Client: What is the target, and where does the binder sit?

Consultant: It is a bacterial helix-turn-helix transcriptional regulator, or possibly one domain of it. The site is a largely hydrophobic patch of helices and loops, edged by polar residues.

Client: Here is the target: MKKEILIKFGNRMRKERIRLRLSQEKLATRAGVHRTYIGMIERAEKNITLENIQKICRALNLKIGDFFVDF

And the starting 90-residue minibinder: EEDEDEVNEVIIKILALLAGAYAKAKDDPEEAERLFDKMYKALKDKKIRPIFAMAFKTFLKDQDLEKKSKSVSADDPEELYDFIKKIFLQ

Consultant: Binder helix 1 runs across target I5, I48 and F68, while helix 3 covers target L50 and K63 through G65. Nothing here comes from an experiment: structures and binding effects alike are computed.

Client: Is the D5->M variant a stronger binder than the starting design?

Consultant: No, it is predicted to be equivalent. This helix 1 position loses its backbone hydrogen bond to target N47, and binder E9 loses its salt bridge to target K3. Binder E6 bonds to that asparagine instead, perhaps compensating. Only improvements are carried forward, so the start remains the current lead.

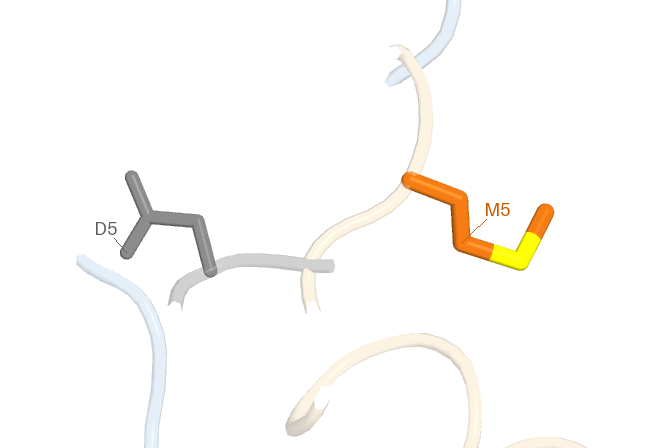
D5->M, with the old binder overlaid on the new pose: old side chain gray, new orange, and no target residue (blue elsewhere) near enough to draw. Only one of the repeated predictions is pictured each time, with dashes for its possible hydrogen bonds; the description keeps to bonds found in a majority of the models.

Client: After D5->Q + N8->H, how well does it bind?

Consultant: About as well as before, by prediction. Glutamine preserves the backbone bond to target N47. Histidine, a turn further along, still rests on target N47 and I48 and adds T49, without evident benefit.

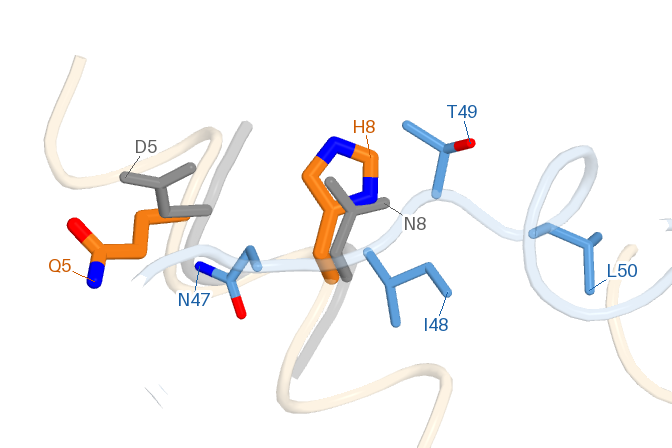
D5->Q + N8->H beside target N47, I48, T49 and L50.

Client: Predict the consequence of G20->K for target engagement.

Consultant: No change is expected. The helix 1 glycine only grazes target V69, whereas lysine lies against target F71 and hydrogen-bonds to its backbone. The contacts don't explain why this gains nothing.

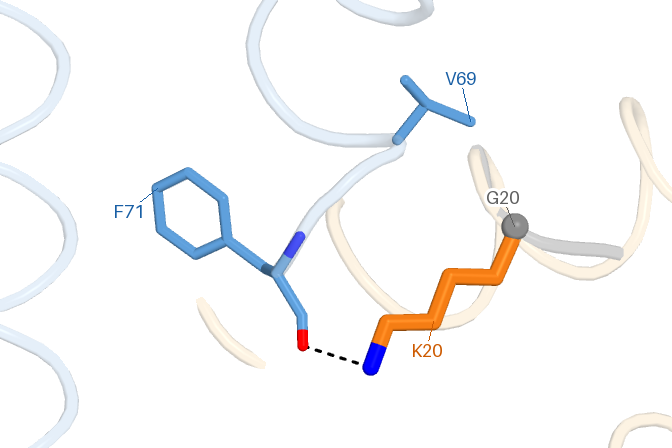
G20->K with target V69 and F71.

Client: Does D62->S compromise binding?

Consultant: No, it is a predicted improvement and becomes the current lead. The helix 3 aspartate bonds to the backbone of target I64 and G65. Serine keeps the first bond, while binder Q63 takes over the second and leans on target K63. Binder F59 also reaches target I64. A smaller, neutral side chain may let its neighbours settle closer.

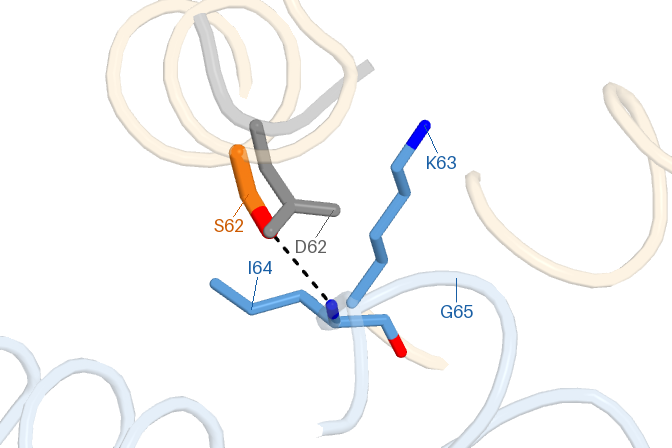
D62->S with target K63, I64 and G65.

Client: What happens if we go with T58->I + K61->I + S62->D + F83->T?

Consultant: Predicted binding weakens. Aspartate recovers its old bonds, and the contacts just gained by binder F59 and Q63 vanish. Binder I58 keeps target L50 but loses Q54, while binder I61 and T83 make no lasting contact. The reversion is the likeliest cause, though it isn't isolated here.

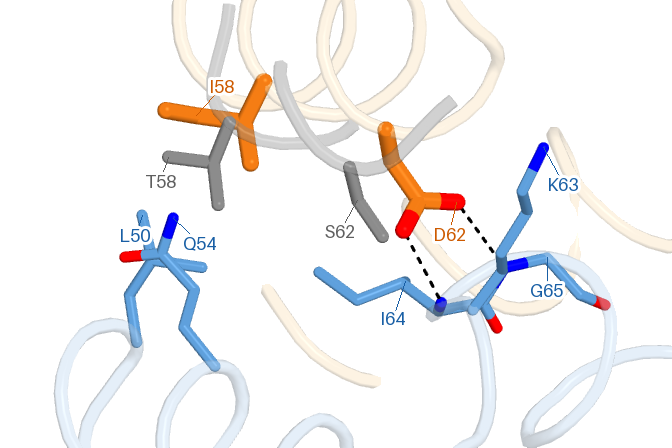
S62->D and T58->I with target L50, Q54 and K63 through G65.

Client: Is A55->D stronger than the current lead?

Consultant: No, it is predicted to be far weaker. This helix 3 alanine just brushes target L50, and with aspartate no reliable bound arrangement emerges. Burying a charge beside leucine plausibly costs too much lost hydration.

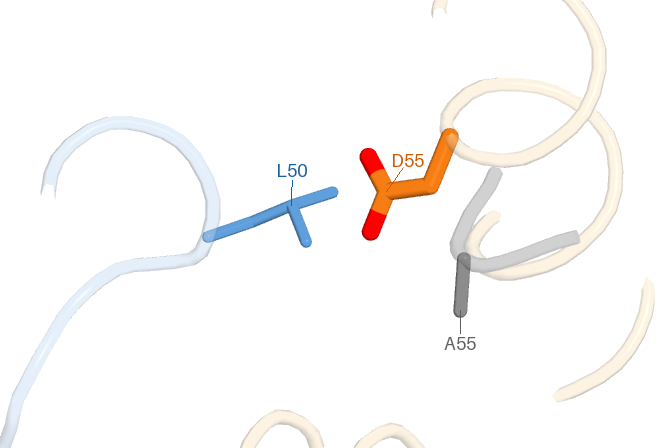
A55->D overlaid on the earlier pose, beside target L50.

Client: How well does it bind after E9->N?

Consultant: It is expected to bind much as before. Asparagine gives up helix 1's salt bridge to target K3, but stays on I5 and hydrogen-bonds to N47. One polar contact seems able to replace another here.

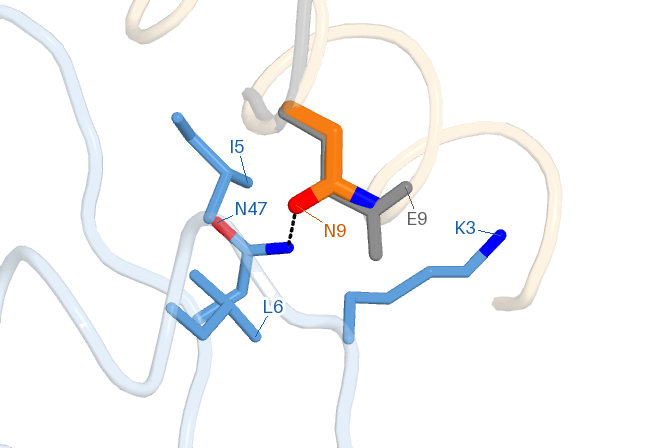
E9->N with target K3, I5, L6 and N47.

Client: What do you predict for engagement with E9->Q + I12->V + K13->D + M54->K?

Consultant: Weaker engagement is expected. Binder I12 spans target I5, I48 and F68, but the shorter valine reaches only I5. Binder Q9 loses the salt bridge, while D13 and K54 retain their respective target partners, I5 and L50. Lost hydrophobic packing is a reasonable suspect, but any of the four could contribute.

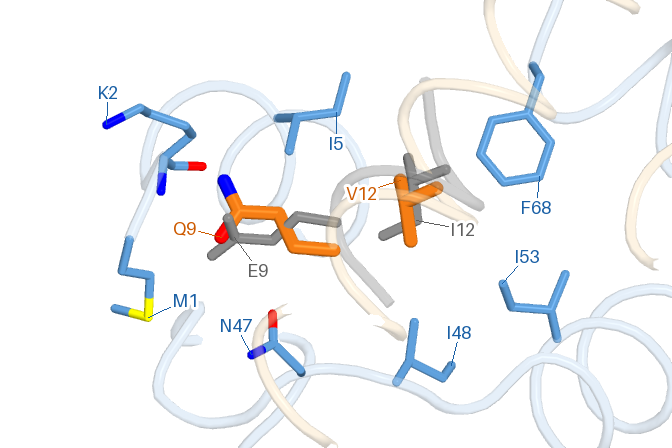
I12->V and E9->Q with target residues including I5, N47, I48 and F68.

Client: Does I11->V compromise binding?

Consultant: No, it is predicted to match the current lead. Both side chains meet target L50 from helix 1, so isoleucine's extra carbon appears dispensable here.

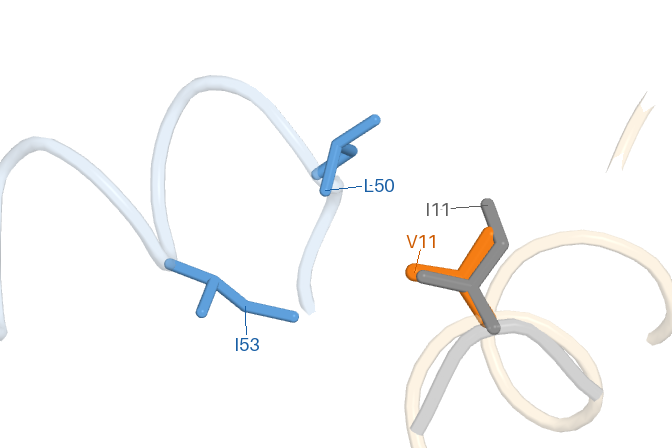
I11->V with target L50 and I53.

Client: What happens to binding with I12->M + K67->E?

Consultant: It is predicted to improve, making this the current lead. Methionine keeps target I5, I48 and F68 and adds L6 and F9, while binder E9 gains a hydrogen bond to target N47. Binder position 67, in helix 4, has no stable contact either way. The long, flexible methionine probably fills the hydrophobic patch better, although neither mutation appears alone.

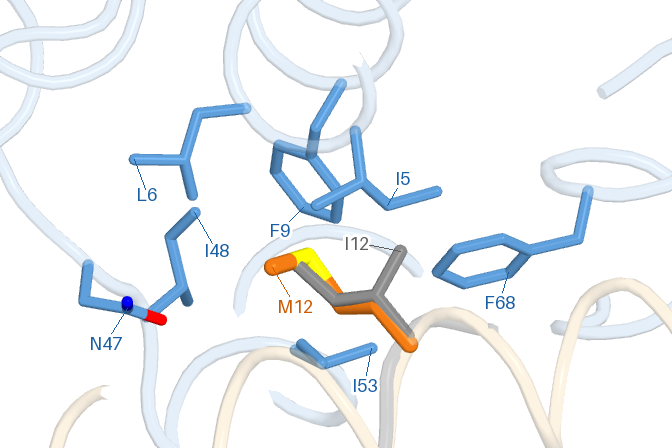
I12->M among target residues including I5, L6, F9, I48 and F68.

Client: Is the Q63->E variant a stronger binder?

Consultant: No, it is modelled as equivalent. At the end of helix 3, glutamate lies against target K63 and bonds to the G65 backbone just as glutamine does. Its charge adds no apparent advantage.

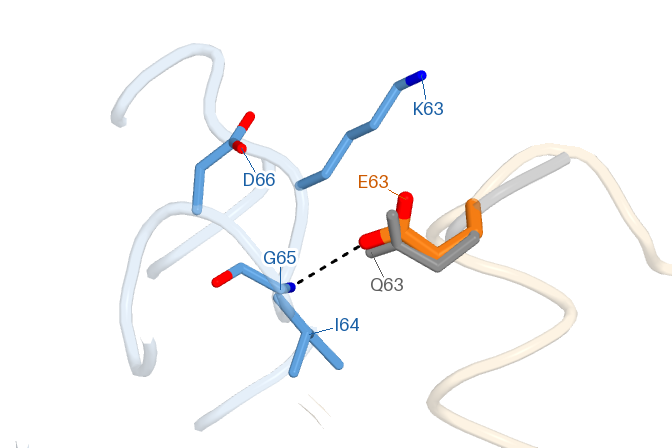
Q63->E with target K63 through D66.

Client: After N8->M + E9->S + G20->W + S62->Y, how well does it bind?

Consultant: Far less well, by prediction. Binder M8 trades target I48 for L50, and S9 has only a hydrogen bond to target K3 in place of the salt bridge. Tryptophan reaches target V69 and D70, and tyrosine adds target Q54. Meanwhile binder I11, M12 and L15 lose target L50, L6 and I53, respectively. The bulky newcomers may shift helix 1 off its hydrophobic seat, but none can be singled out.

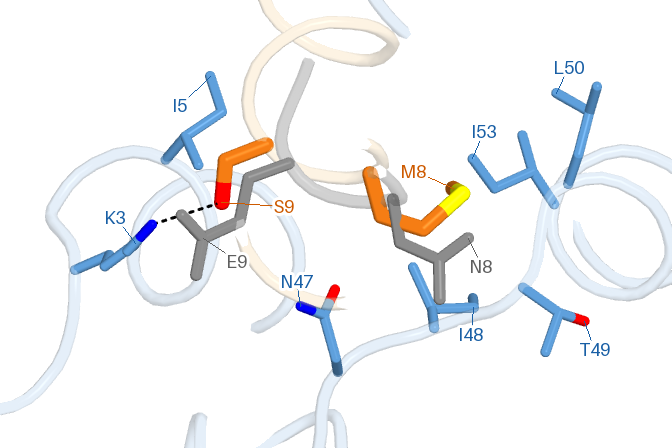
N8->M and E9->S with target residues including K3 and N47 through L50.

Client: Predict how T58->V + K68->D affects engagement.

Consultant: It is expected to stay the same. Valine resembles threonine in shape and keeps helix 3 against target L50 and Q54. Binder position 68, in helix 4, holds no contact, and binder N8 slips off target T49.

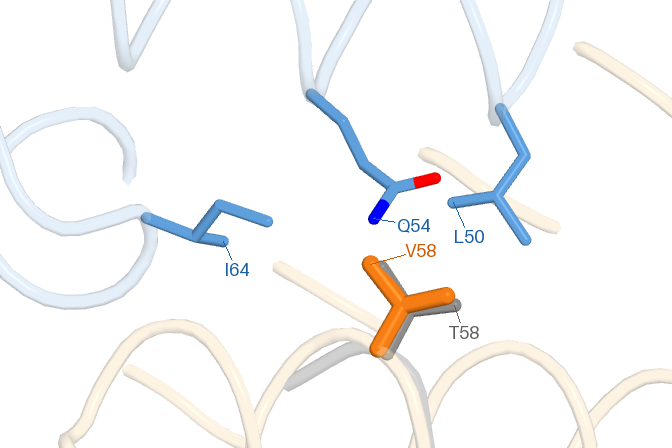
T58->V with target L50, Q54 and I64.

Client: Does D5->Y + A19->Y compromise binding?

Consultant: Yes, the predicted loss is large, and the complex cannot be placed with confidence. In the current lead, binder D5 meets target N47, and A19 nestles against target G65 and F68. Since position 5 tolerates methionine and glutamine, crowding at 19 seems the likelier problem.

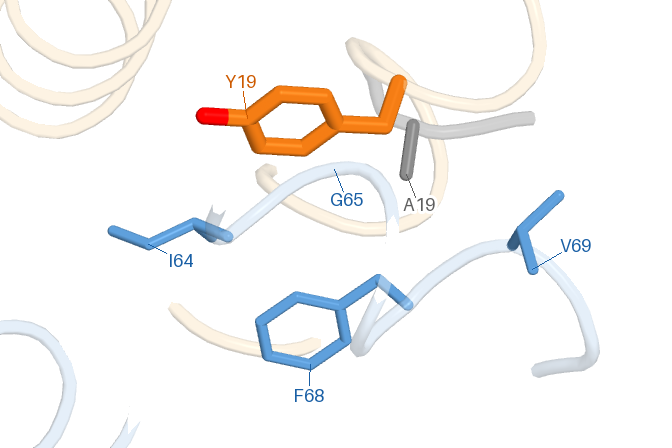
A19->Y with target I64, G65, F68 and V69.

Client: What happens with T58->V alone?

Consultant: Predicted binding is roughly unchanged. Target L50 and Q54 remain covered, suggesting that threonine's hydroxyl contributes little.

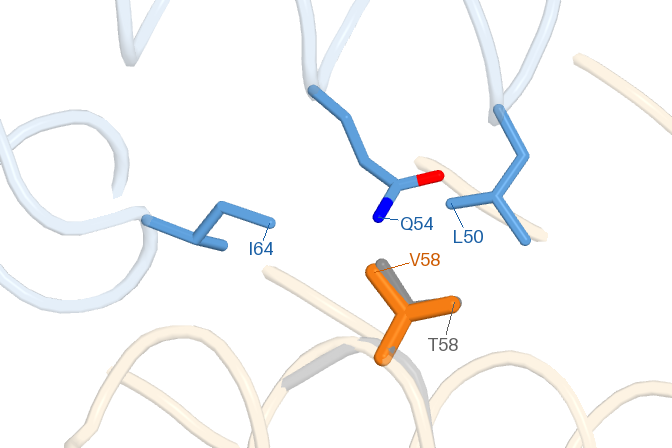
T58->V alone, beside target L50, Q54 and I64.

Client: Is A19->R stronger than the current lead?

Consultant: No, far weaker in the prediction, with no trustworthy binding geometry. Alanine's methyl group lets helix 1 approach target G65 and F68 closely. Arginine, like tyrosine, probably cannot fit that gap.

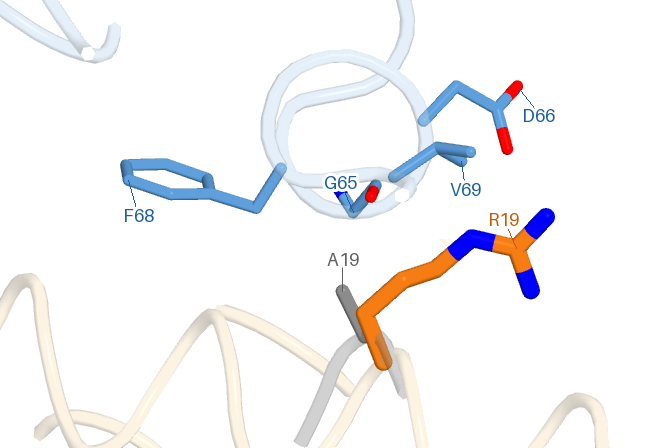
A19->R with target G65, D66, F68 and V69.

Client: How well does it bind after L65->K?

Consultant: About equally well, the prediction says. Neither side chain engages the target steadily from this binder loop. Binder N8 again loses target T49 at no apparent cost.

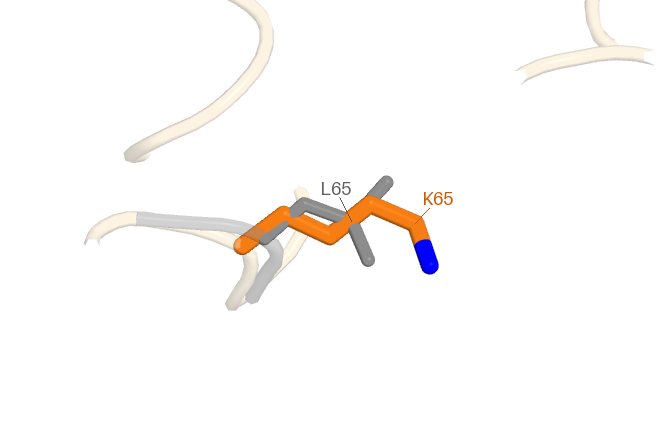
L65->K, with no target residue near enough to draw.

Client: Predict the consequence of A55->T + Q63->E + D64->G + L65->K.

Consultant: No real change in engagement is expected. Threonine skims target L50 as alanine does, glutamate preserves glutamine's contacts, and lysine finds no partner. Glycine removes the loop's salt bridge to target K63, and binder K13 leaves target I5, so neither contact looks essential in this combination.

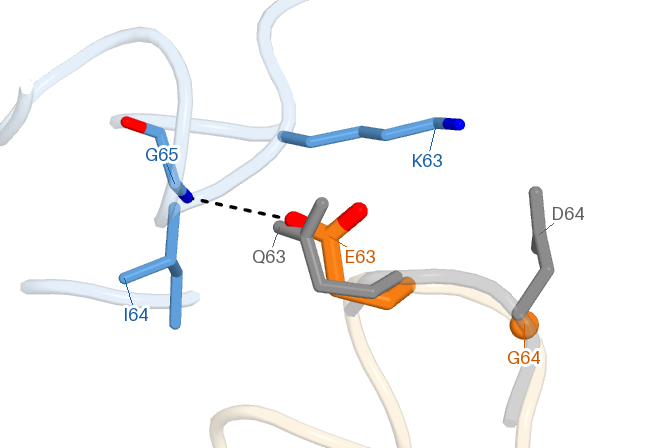
Q63->E and D64->G with target K63, I64 and G65.

Client: Does E1->S + G20->K + T58->V + F59->Y compromise binding?

Consultant: No, it improves predicted binding and becomes the current lead. Lysine again engages target F71, and valine keeps target L50 and Q54. Tyrosine only skirts target I64 and G65, where phenylalanine sat against the glycine, and position 1 stays free. Binder A16 gains target F68 and A19 gains target V69, while N8 loses target T49 and M12 loses target L6. G20->K and T58->V are each neutral alone on earlier leads, so the gain may come from the other mutations or the combination. The contacts don't settle which.

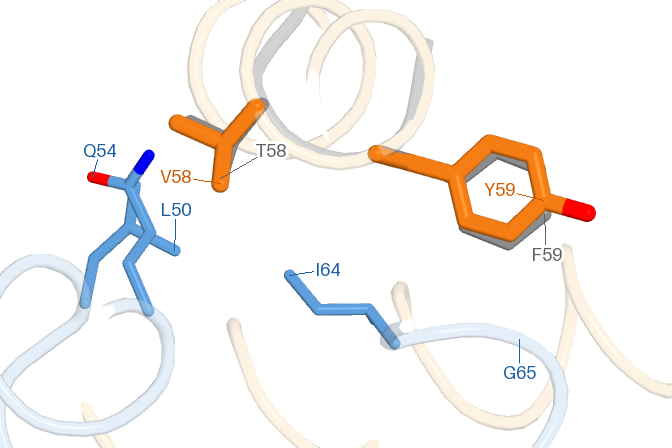
T58->V and F59->Y with target L50, Q54, I64 and G65.

Client: Which design is best overall?

Consultant: That last variant, which is predicted to bind far better than the start, with a confidently modelled interface. It carries E1->S + I12->M + G20->K + T58->V + F59->Y + D62->S + K67->E.

Its sequence is: SEDEDEVNEVIMKILALLAKAYAKAKDDPEEAERLFDKMYKALKDKKIRPIFAMAFKVYLKSQDLEEKSKSVSADDPEELYDFIKKIFLQ

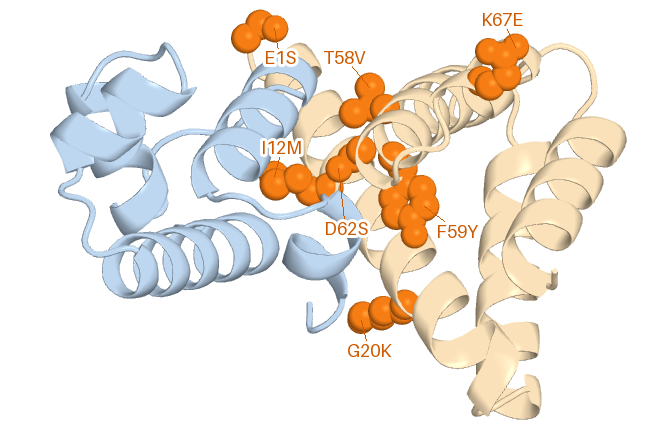
The final complex, with the target pale blue, the binder pale orange and side chains changed from the start as orange spheres.

Client: So what does this target want from a binder?

Consultant: The predictions favor a hydrophobic face on helix 1, with binder positions 11, 12, 15, 16 and 19 covering the patch around target I5, I48, L50, I53 and F68. Long, flexible methionine appears to suit 12, alanine suits 19, and either isoleucine or valine serves at 11.

On helix 3, they favor methionine at 54 and threonine or valine at 58 against target L50, with something small and uncharged at 55. Serine at 62, followed by glutamine or glutamate, hydrogen-bonds to the backbone of target I64 and G65. Binder edge positions 5, 8 and 9 accept several alternatives, and the salt bridges appear individually expendable.

They argue against bulk at 19 and aspartate at 55 or 62. Less certainly, they also disfavor shortening 12 or adding several large side chains around the rim at once.